A protein surface that mixes charged groups with aromatic rings poses an awkward chemical problem: a binder must cover the greasy parts while replacing the water it strips from the polar ones. Here that surface belongs to a winged helix-turn-helix domain-containing protein from Clostridium, and the binder is an antibody Fv.

Target sequence: MGQCERVLQYIKDFGSINPAQAFLDLGCYRLGARIYDLRHKHGYSIKKTTISAKNRYGEAVSYAEYRLEDNNAE

Starting Fv: VH: QVQLLQGGAGLLKPSETLSLTCAVYGGSVSDYEWSWIRQPPGKGLEWIGEIYESEIARYNPSLESRISISVDTSKNQVFLRVRFVTAADTAVYFCSGMGTRPTGPPLGLIWGQGTMVTVSS VL: DIVMTQSPLSLPVTPGEPASISCRSSQSLVESPGMTYLVWYLQKPGQAPHLLIYLASIRESGVPGRFSGSGSGTDFTLKISRVEVEDVGVYYCMQDVEPSLTFGQGTKLEIK

Predicted starting complex, target first:
Amino acid sequence: MGQCERVLQYIKDFGSINPAQAFLDLGCYRLGARIYDLRHKHGYSIKKTTISAKNRYGEAVSYAEYRLEDNNAE
Amino acid sequence: QVQLLQGGAGLLKPSETLSLTCAVYGGSVSDYEWSWIRQPPGKGLEWIGEIYESEIARYNPSLESRISISVDTSKNQVFLRVRFVTAADTAVYFCSGMGTRPTGPPLGLIWGQGTMVTVSS
Amino acid sequence: DIVMTQSPLSLPVTPGEPASISCRSSQSLVESPGMTYLVWYLQKPGQAPHLLIYLASIRESGVPGRFSGSGSGTDFTLKISRVEVEDVGVYYCMQDVEPSLTFGQGTKLEIK
């Protein structure tokens, strides 16, 4: 199963994926590049959301989160 | 433990096709994203393109029309072809692997020894 | 494409002195905490480049502890706490966040 296929299945299984999850759970280092391929070579509608939060030390952090859009017929 | 051995012709005439190989030892070619990078004499590094999952290739837009990168999984090798070479293609050509292991750092750790390619007139 | 700009381009140093090399990207290289896609390579004379630092601050195995990477967003620094003669060569930063990989121009570190 290829990296794009694993990423897509992960999103289907868990609702979303972020770069840390892709790296740790799938061994996919360059999630952004795989999302690009899913969008442009395979035609999926994938929404990127930038999540803003605080880490356990109170420091502001941001990370990418990717989800399939429900209306992939856009 | 993974090692790369590069091969292919090093001296070309203008308009010929450059063909280079990168043989993978101690690992599977399928476990890596492969890049080709070149370095003209005395100059910096230029990314040529990549291939991952043995089939999905992407190329530097400035070279895209002339470049092909492929993998032969049965030979455990990566290939670069550059069509219609000119003197501007004179460079050392490197293959480099970046892995995607489930644990630990990425395997973008390995580089081939480089192949000097000279395009004469 | 993301443009990577290094400073300085030439860095003469005396052995035992610290050295610092800057790299700036035209766009943020951060995708999440701990996932800042900035890489440092050293190319020693006559050799292929070899990896020093990845994810901006993680030192590759076997790289001496005198090398450290820092920075986030668009501004990055490679530091050598005490330069040794074996550290001569050209240092490159590279981004691997975008599908197309791009390198800085290189910083040539030389012994005075």

All structures and outcomes here come from comparing computer predictions, not from measurement. Numbering runs sequentially along each chain, and residues not marked heavy-chain or light-chain belong to the target. Each step modifies the parent sequence, meaning the best design so far.

The first step is light-chain P33F in CDR-L1. The starting Fv has no reliable pose, so the proline has no assignable contacts. Predicted affinity falls relative to the parent sequence. The variant cannot be placed reliably either, leaving the decline unexplained, and the proline stays.

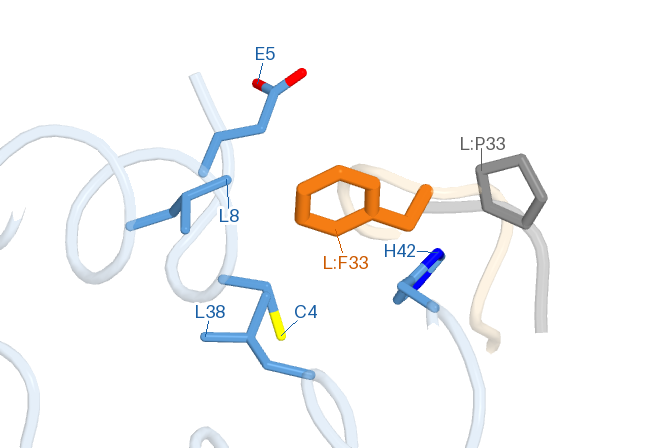
Light-chain P33F near Cys4, Glu5, Leu8, Leu38 and His42, with the old binder overlaid on the new pose, the old side chain gray, the new one orange and target residues blue. These views use one predicted model apiece and draw its polar contacts as dashes; the text follows the consensus of the predictions, so the two can differ.

Next, heavy-chain Y52T in CDR-H2 joins light-chain P99V in CDR-L3, again with no known contacts to lose. The pair likely makes a tighter binder and is carried forward. A pose emerges: light-chain Val99 rests against helical Ala33 and Tyr36 and hydrogen-bonds through its backbone to Arg30, while heavy-chain Thr52 grazes Arg34 and Asp37. Replacing proline frees a backbone NH, and removing tyrosine may relieve crowding, but neither substitution can take sole credit.

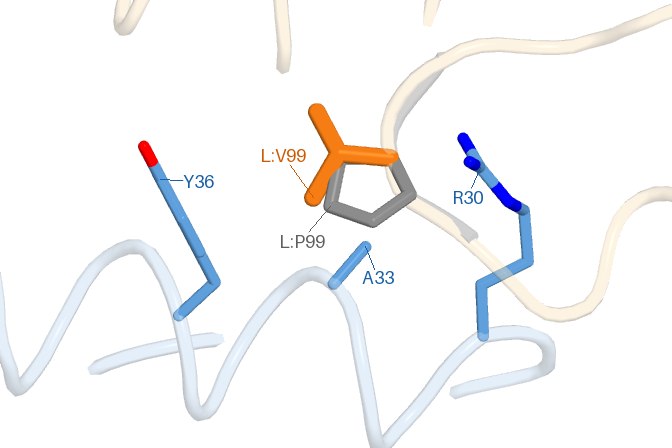
Light-chain P99V with Arg30, Ala33 and Tyr36.

Heavy-chain S54G then accompanies light-chain Y37F. The CDR-H2 serine only brushes Gly2 and Gln3, whereas the CDR-L1 tyrosine lies against Tyr29 and hydrogen-bonds to its backbone. The combination is predicted to be unfavorable for binding and is dropped. The pose becomes uncertain, perhaps from the missing tyrosine hydroxyl, perhaps from glycine's flexibility.

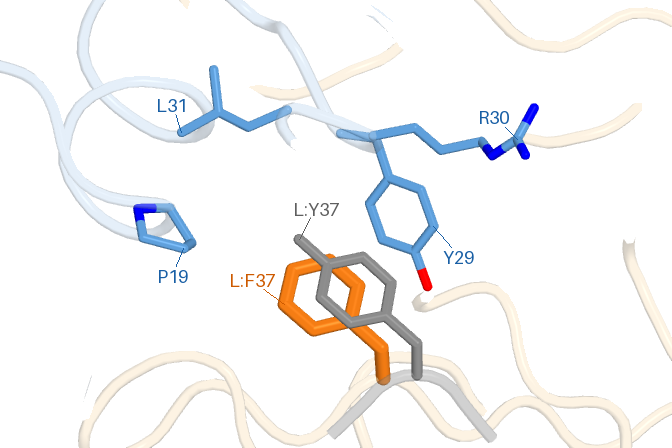
Light-chain Y37F with Pro19, Tyr29, Arg30 and Leu31.

Light-chain D96Y and V99Y both alter CDR-L3. The aspartate contacts and hydrogen-bonds to Tyr29, the valine covers Ala33 and Tyr36, and both backbones bond to Arg30. Computed affinity drops sharply, so the parent sequence stands. No dependable pose survives, plausibly because the rings overcrowd a loop already close to the target.

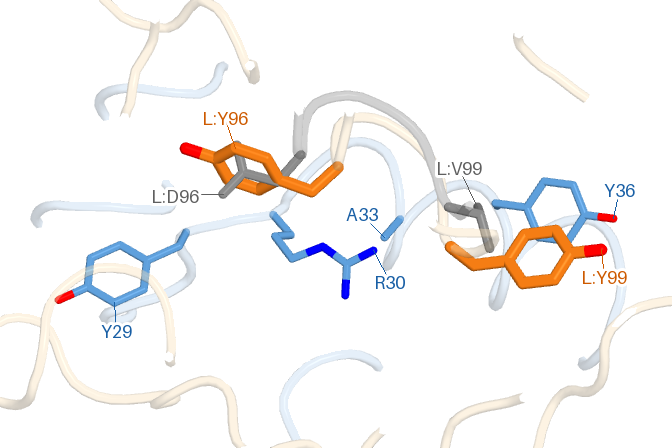
Light-chain D96Y and V99Y with Tyr29, Arg30, Ala33 and Tyr36.

Light-chain Y37S, made alone, revisits the tyrosine that packs against Tyr29 and bonds to its backbone. It likely makes a much looser binder and is discarded. The model again cannot settle on a pose. Serine has a hydroxyl but probably lacks the reach to deliver it, and offers no ring for packing.

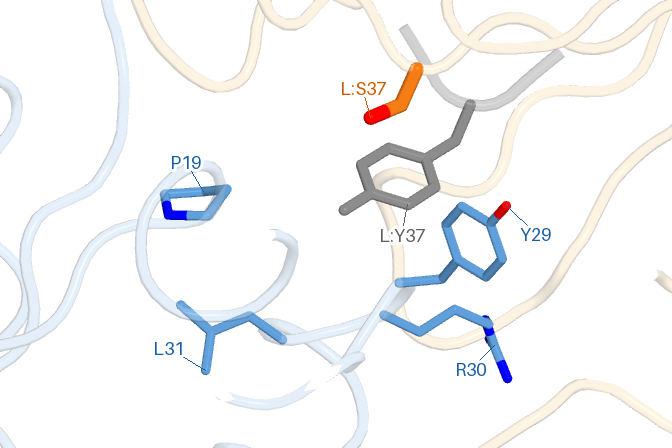
Light-chain Y37S with Pro19, Tyr29, Arg30 and Leu31.

Heavy-chain E53D shortens a CDR-H2 glutamate that lies against Gly2 and Gln3 and hydrogen-bonds to the side chain and backbone of Gln3. It is predicted to be roughly neutral for binding and is not adopted. The aspartate trades the side-chain bond for a salt bridge with Arg6, apparently an even exchange.

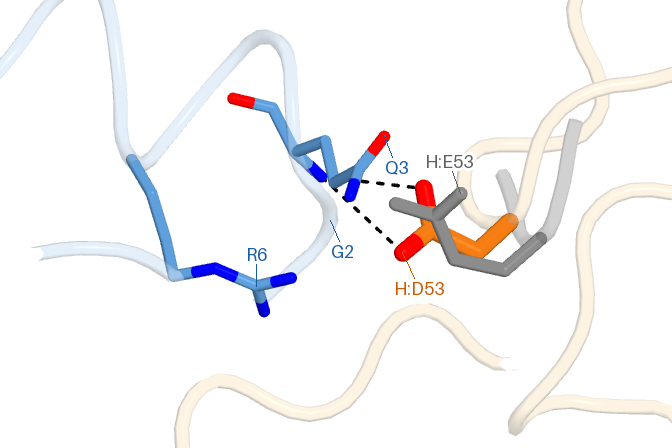
Heavy-chain E53D with Gly2, Gln3 and Arg6.

The following step combines light-chain P33L and L55R. The proline sits on the strand residues Val61 and Tyr63, and the CDR-L2 leucine on Phe23 and Tyr29. Predicted affinity is greatly diminished, and both are rejected. The pose is no longer trustworthy. A charge in an aromatic patch and the loss of proline's rigidity are both possible causes.

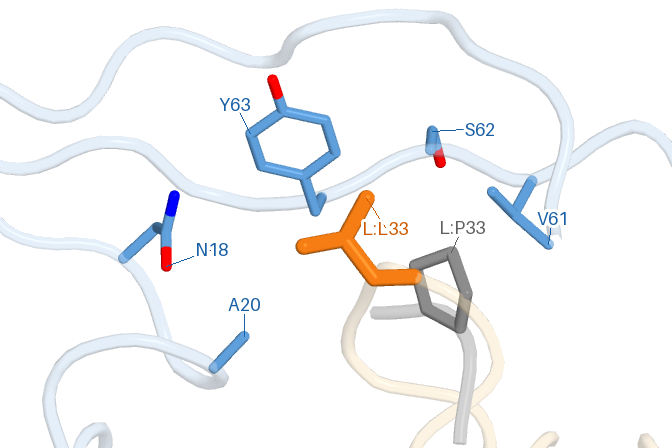
Light-chain P33L with Asn18, Ala20, Val61, Ser62 and Tyr63.

Heavy-chain S54E replaces the serine that skims Gly2 and Gln3. It likely tightens binding and enters the parent sequence. The glutamate packs against Gly2 and Cys4 and hydrogen-bonds to the backbone of Cys4 and Glu5. Backbone NH groups at the start of a helix lack partners within it, so a carboxylate long enough to cap them probably suits this spot.

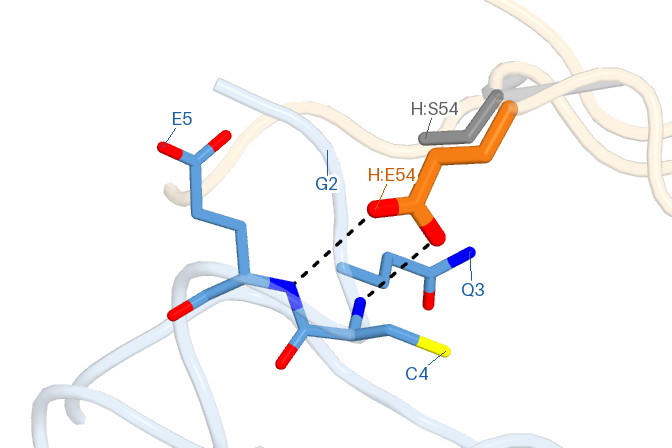
Heavy-chain S54E with Gly2, Gln3, Cys4 and Glu5.

Heavy-chain T100L and light-chain D96V each introduce a nonpolar side chain. The CDR-H3 threonine touches Gln3, and the aspartate hydrogen-bonds to Tyr29. Together they are computed to be unfavorable and are set aside. Both positions keep their packing, but the side-chain bond to Tyr29 disappears, as does a salt bridge from light-chain Glu31 to Lys48. These polar losses may account for the decline.

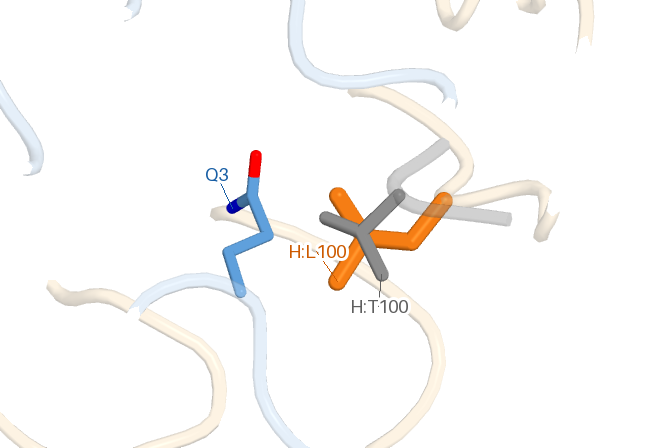
Heavy-chain T100L with Gln3.

Light-chain D96W now changes that Tyr29-bonded aspartate alone. Modelled affinity is lower than that of the parent sequence, which is retained. Tryptophan packs against Tyr29 and Arg30, and heavy-chain Glu33 gains a salt bridge to Arg30. However, the Tyr29 hydrogen bond and the Lys48 bridge go, and light-chain Tyr37 and Leu55 stop packing against Tyr29. Every variant replacing this aspartate has ranked lower, suggesting that a small hydrogen-bond acceptor fits best.

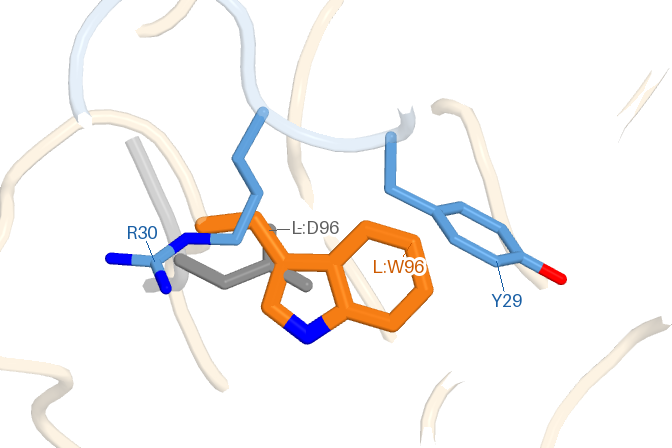
Light-chain D96W with Tyr29 and Arg30.

Heavy-chain E54A trims the glutamate bonded to the backbone of Cys4 and Glu5. It likely loosens binding and is not kept. Alanine makes no lasting target contact, which supports the helix-capping interpretation.

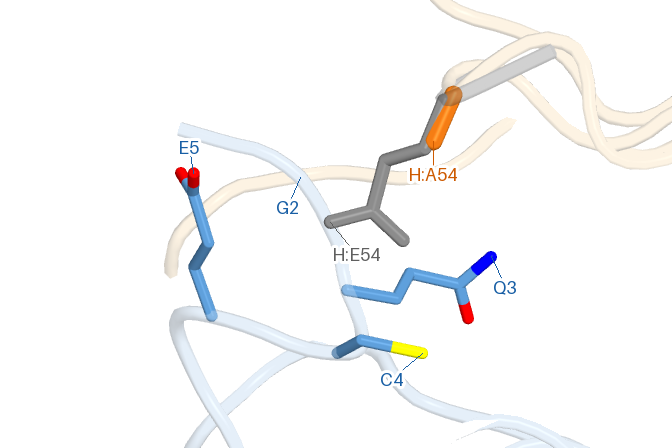
Heavy-chain E54A with Gly2, Gln3, Cys4 and Glu5.

Light-chain E31V changes a CDR-L1 residue that touches Pro19, forms a salt bridge with Lys48 and pairs backbone to backbone with Ala64. It is predicted to be unfavorable, so the glutamate remains. Valine keeps only the Pro19 contact, and neighboring light-chain Ser32 loses its own. The salt bridge may help hold this loop against the target's strands.

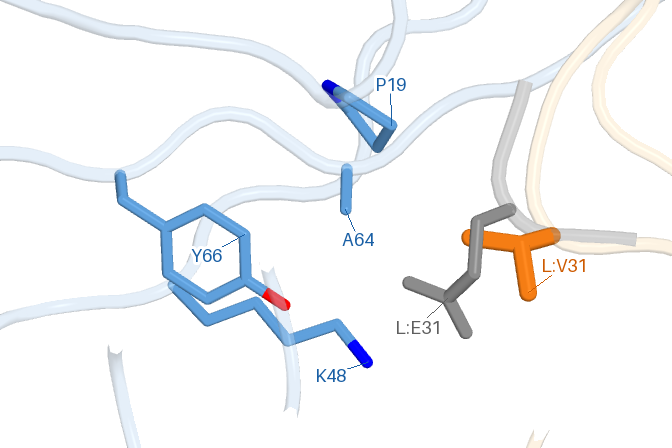
Light-chain E31V with Pro19, Lys48, Ala64 and Tyr66.

Heavy-chain E53D returns, now beside heavy-chain Glu54, replacing the glutamate that contacts Gly2 and bonds to Gln3. Predicted affinity improves, and the substitution is carried forward. Aspartate preserves those interactions, while heavy-chain Glu54 gains packing against Gln3. The shorter acid may let its new neighbor settle closer, which would explain why the same substitution was neutral earlier.

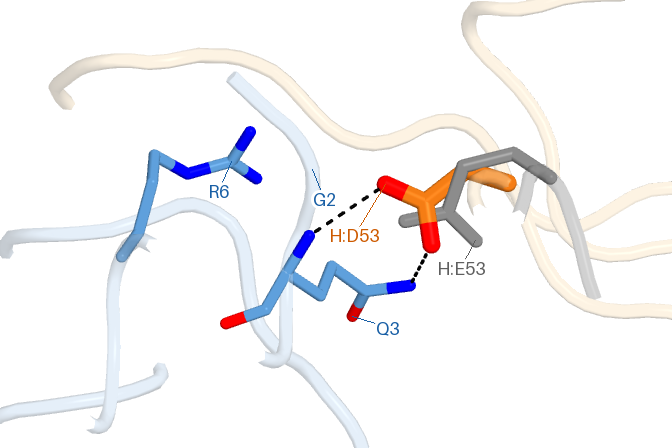
Heavy-chain E53D with Gly2, Gln3 and Arg6.

Heavy-chain R58N is paired with light-chain S32A. The CDR-H2 arginine touches Tyr36 and forms a salt bridge with Asp37, but lies near the like-charged Arg34; the serine rests on Pro19 and Tyr63. The pair likely makes a tighter binder and is adopted. Asparagine hydrogen-bonds to Asp37 and Lys41, and alanine keeps the serine's packing. Heavy-chain Glu33 gains bonds to Gln3 and Arg30 and heavy-chain Thr52 packs against Arg34, although CDR-H3 loses hydrogen bonds to Arg6 and Gly27. Relief of repulsion is a plausible reason, but neither substitution is tested alone.

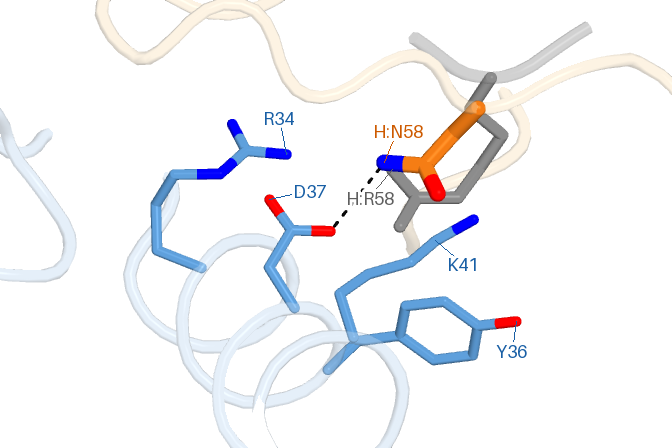
Heavy-chain R58N with Arg34, Tyr36, Asp37 and Lys41.

Heavy-chain R101D reverses the charge of a CDR-H3 arginine that hydrogen-bonds to the Met1 backbone while sitting near Arg6. It is predicted to be strongly unfavorable and is rejected. Aspartate merely grazes Gly27, forms no bridge to Arg6, and heavy-chain Thr52 slips off Arg34. Arginine's reach and ability to donate hydrogen bonds seem to outweigh the nearby repulsion.

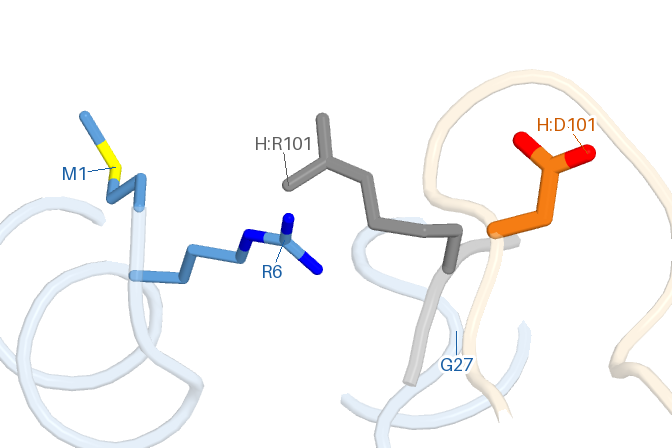
Heavy-chain R101D with Met1, Arg6 and Gly27.

Light-chain M35F and L101E come next. The CDR-L1 methionine covers Pro19, Ala20 and Phe23, and the CDR-L3 leucine hardly reaches Arg30. Computed affinity is about the same, so the parent sequence is unchanged. Phenylalanine covers the same patch, glutamate forms a salt bridge with Arg30, and CDR-H3 regains its bonds to Arg6 and Gly27. Meanwhile, heavy-chain Glu33 and Met98 lose Arg30, and heavy-chain Asp53 loses a salt bridge it has by now formed with Arg6. Gains and losses appear to cancel.

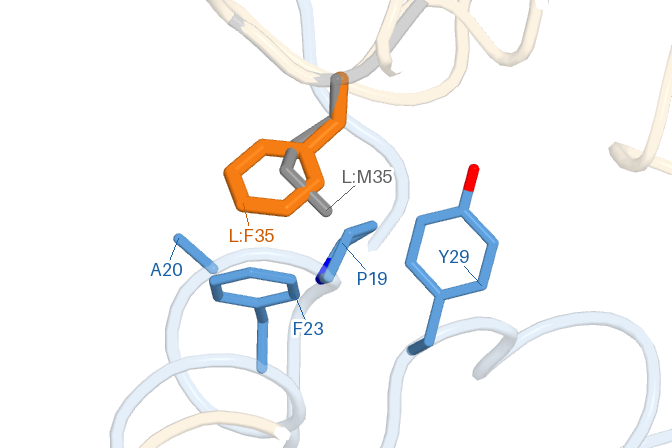
Light-chain M35F with Pro19, Ala20, Phe23 and Tyr29.

Heavy-chain D53L replaces the aspartate that engages Gly2, Gln3 and Arg6. It likely makes a far looser binder and is discarded. Leucine scarcely touches Gln3, heavy-chain Glu33 loses Gln3 and Arg30, and heavy-chain Thr52 leaves Arg34; a new bond from light-chain Glu31 to Tyr66 does not compensate. Aspartate and glutamate both serve here, so the carboxylate is probably what matters.

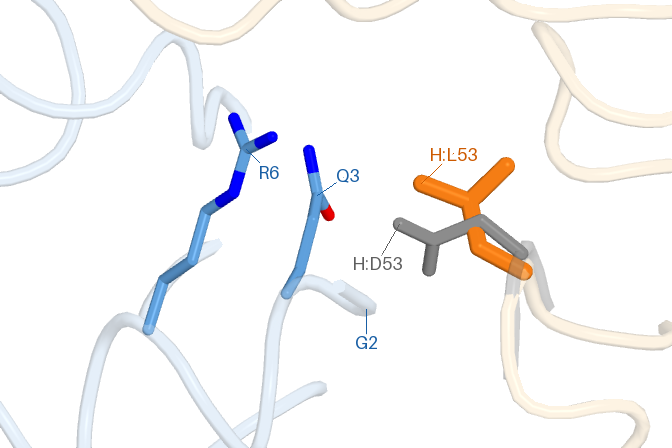
Heavy-chain D53L with Gly2, Gln3 and Arg6.

The best design overall carries heavy-chain Y52T, E53D, S54E and R58N with light-chain S32A and P99V. It has a confidently modelled interface and is predicted to bind far better than the starting Fv.

Final Fv: VH: QVQLLQGGAGLLKPSETLSLTCAVYGGSVSDYEWSWIRQPPGKGLEWIGEITDEEIANYNPSLESRISISVDTSKNQVFLRVRFVTAADTAVYFCSGMGTRPTGPPLGLIWGQGTMVTVSS VL: DIVMTQSPLSLPVTPGEPASISCRSSQSLVEAPGMTYLVWYLQKPGQAPHLLIYLASIRESGVPGRFSGSGSGTDFTLKISRVEVEDVGVYYCMQDVEVSLTFGQGTKLEIK

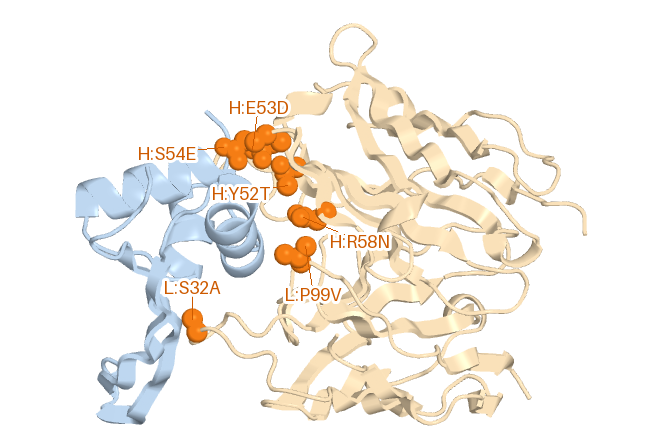
The final complex, with the target pale blue, the binder pale orange and side chains that differ from the start as orange spheres.

The predictions favor acids at heavy-chain 53 and 54 to engage the start of the target's first helix, preferably aspartate followed by glutamate, with heavy-chain Arg101 reaching Met1. Around Tyr29 and Arg30, they favor light-chain Tyr37 and Asp96 for hydrogen bonding, with light-chain Val99 against Ala33 and Tyr36. Light-chain Glu31 ties CDR-L1 to Lys48, and a hydrophobic side chain at light-chain 35 covers Pro19, Ala20 and Phe23. In the final model, heavy-chain Glu33 and Glu50 also pair with Arg30 and Arg34, beside a neutral, polar heavy-chain Asn58, though none of these is tested alone. The predictions argue against replacing the hydrogen-bonding acids with nonpolar residues, crowding CDR-L3 with aromatic rings, shrinking light-chain Tyr37, or reversing a charge merely because a like charge lies nearby.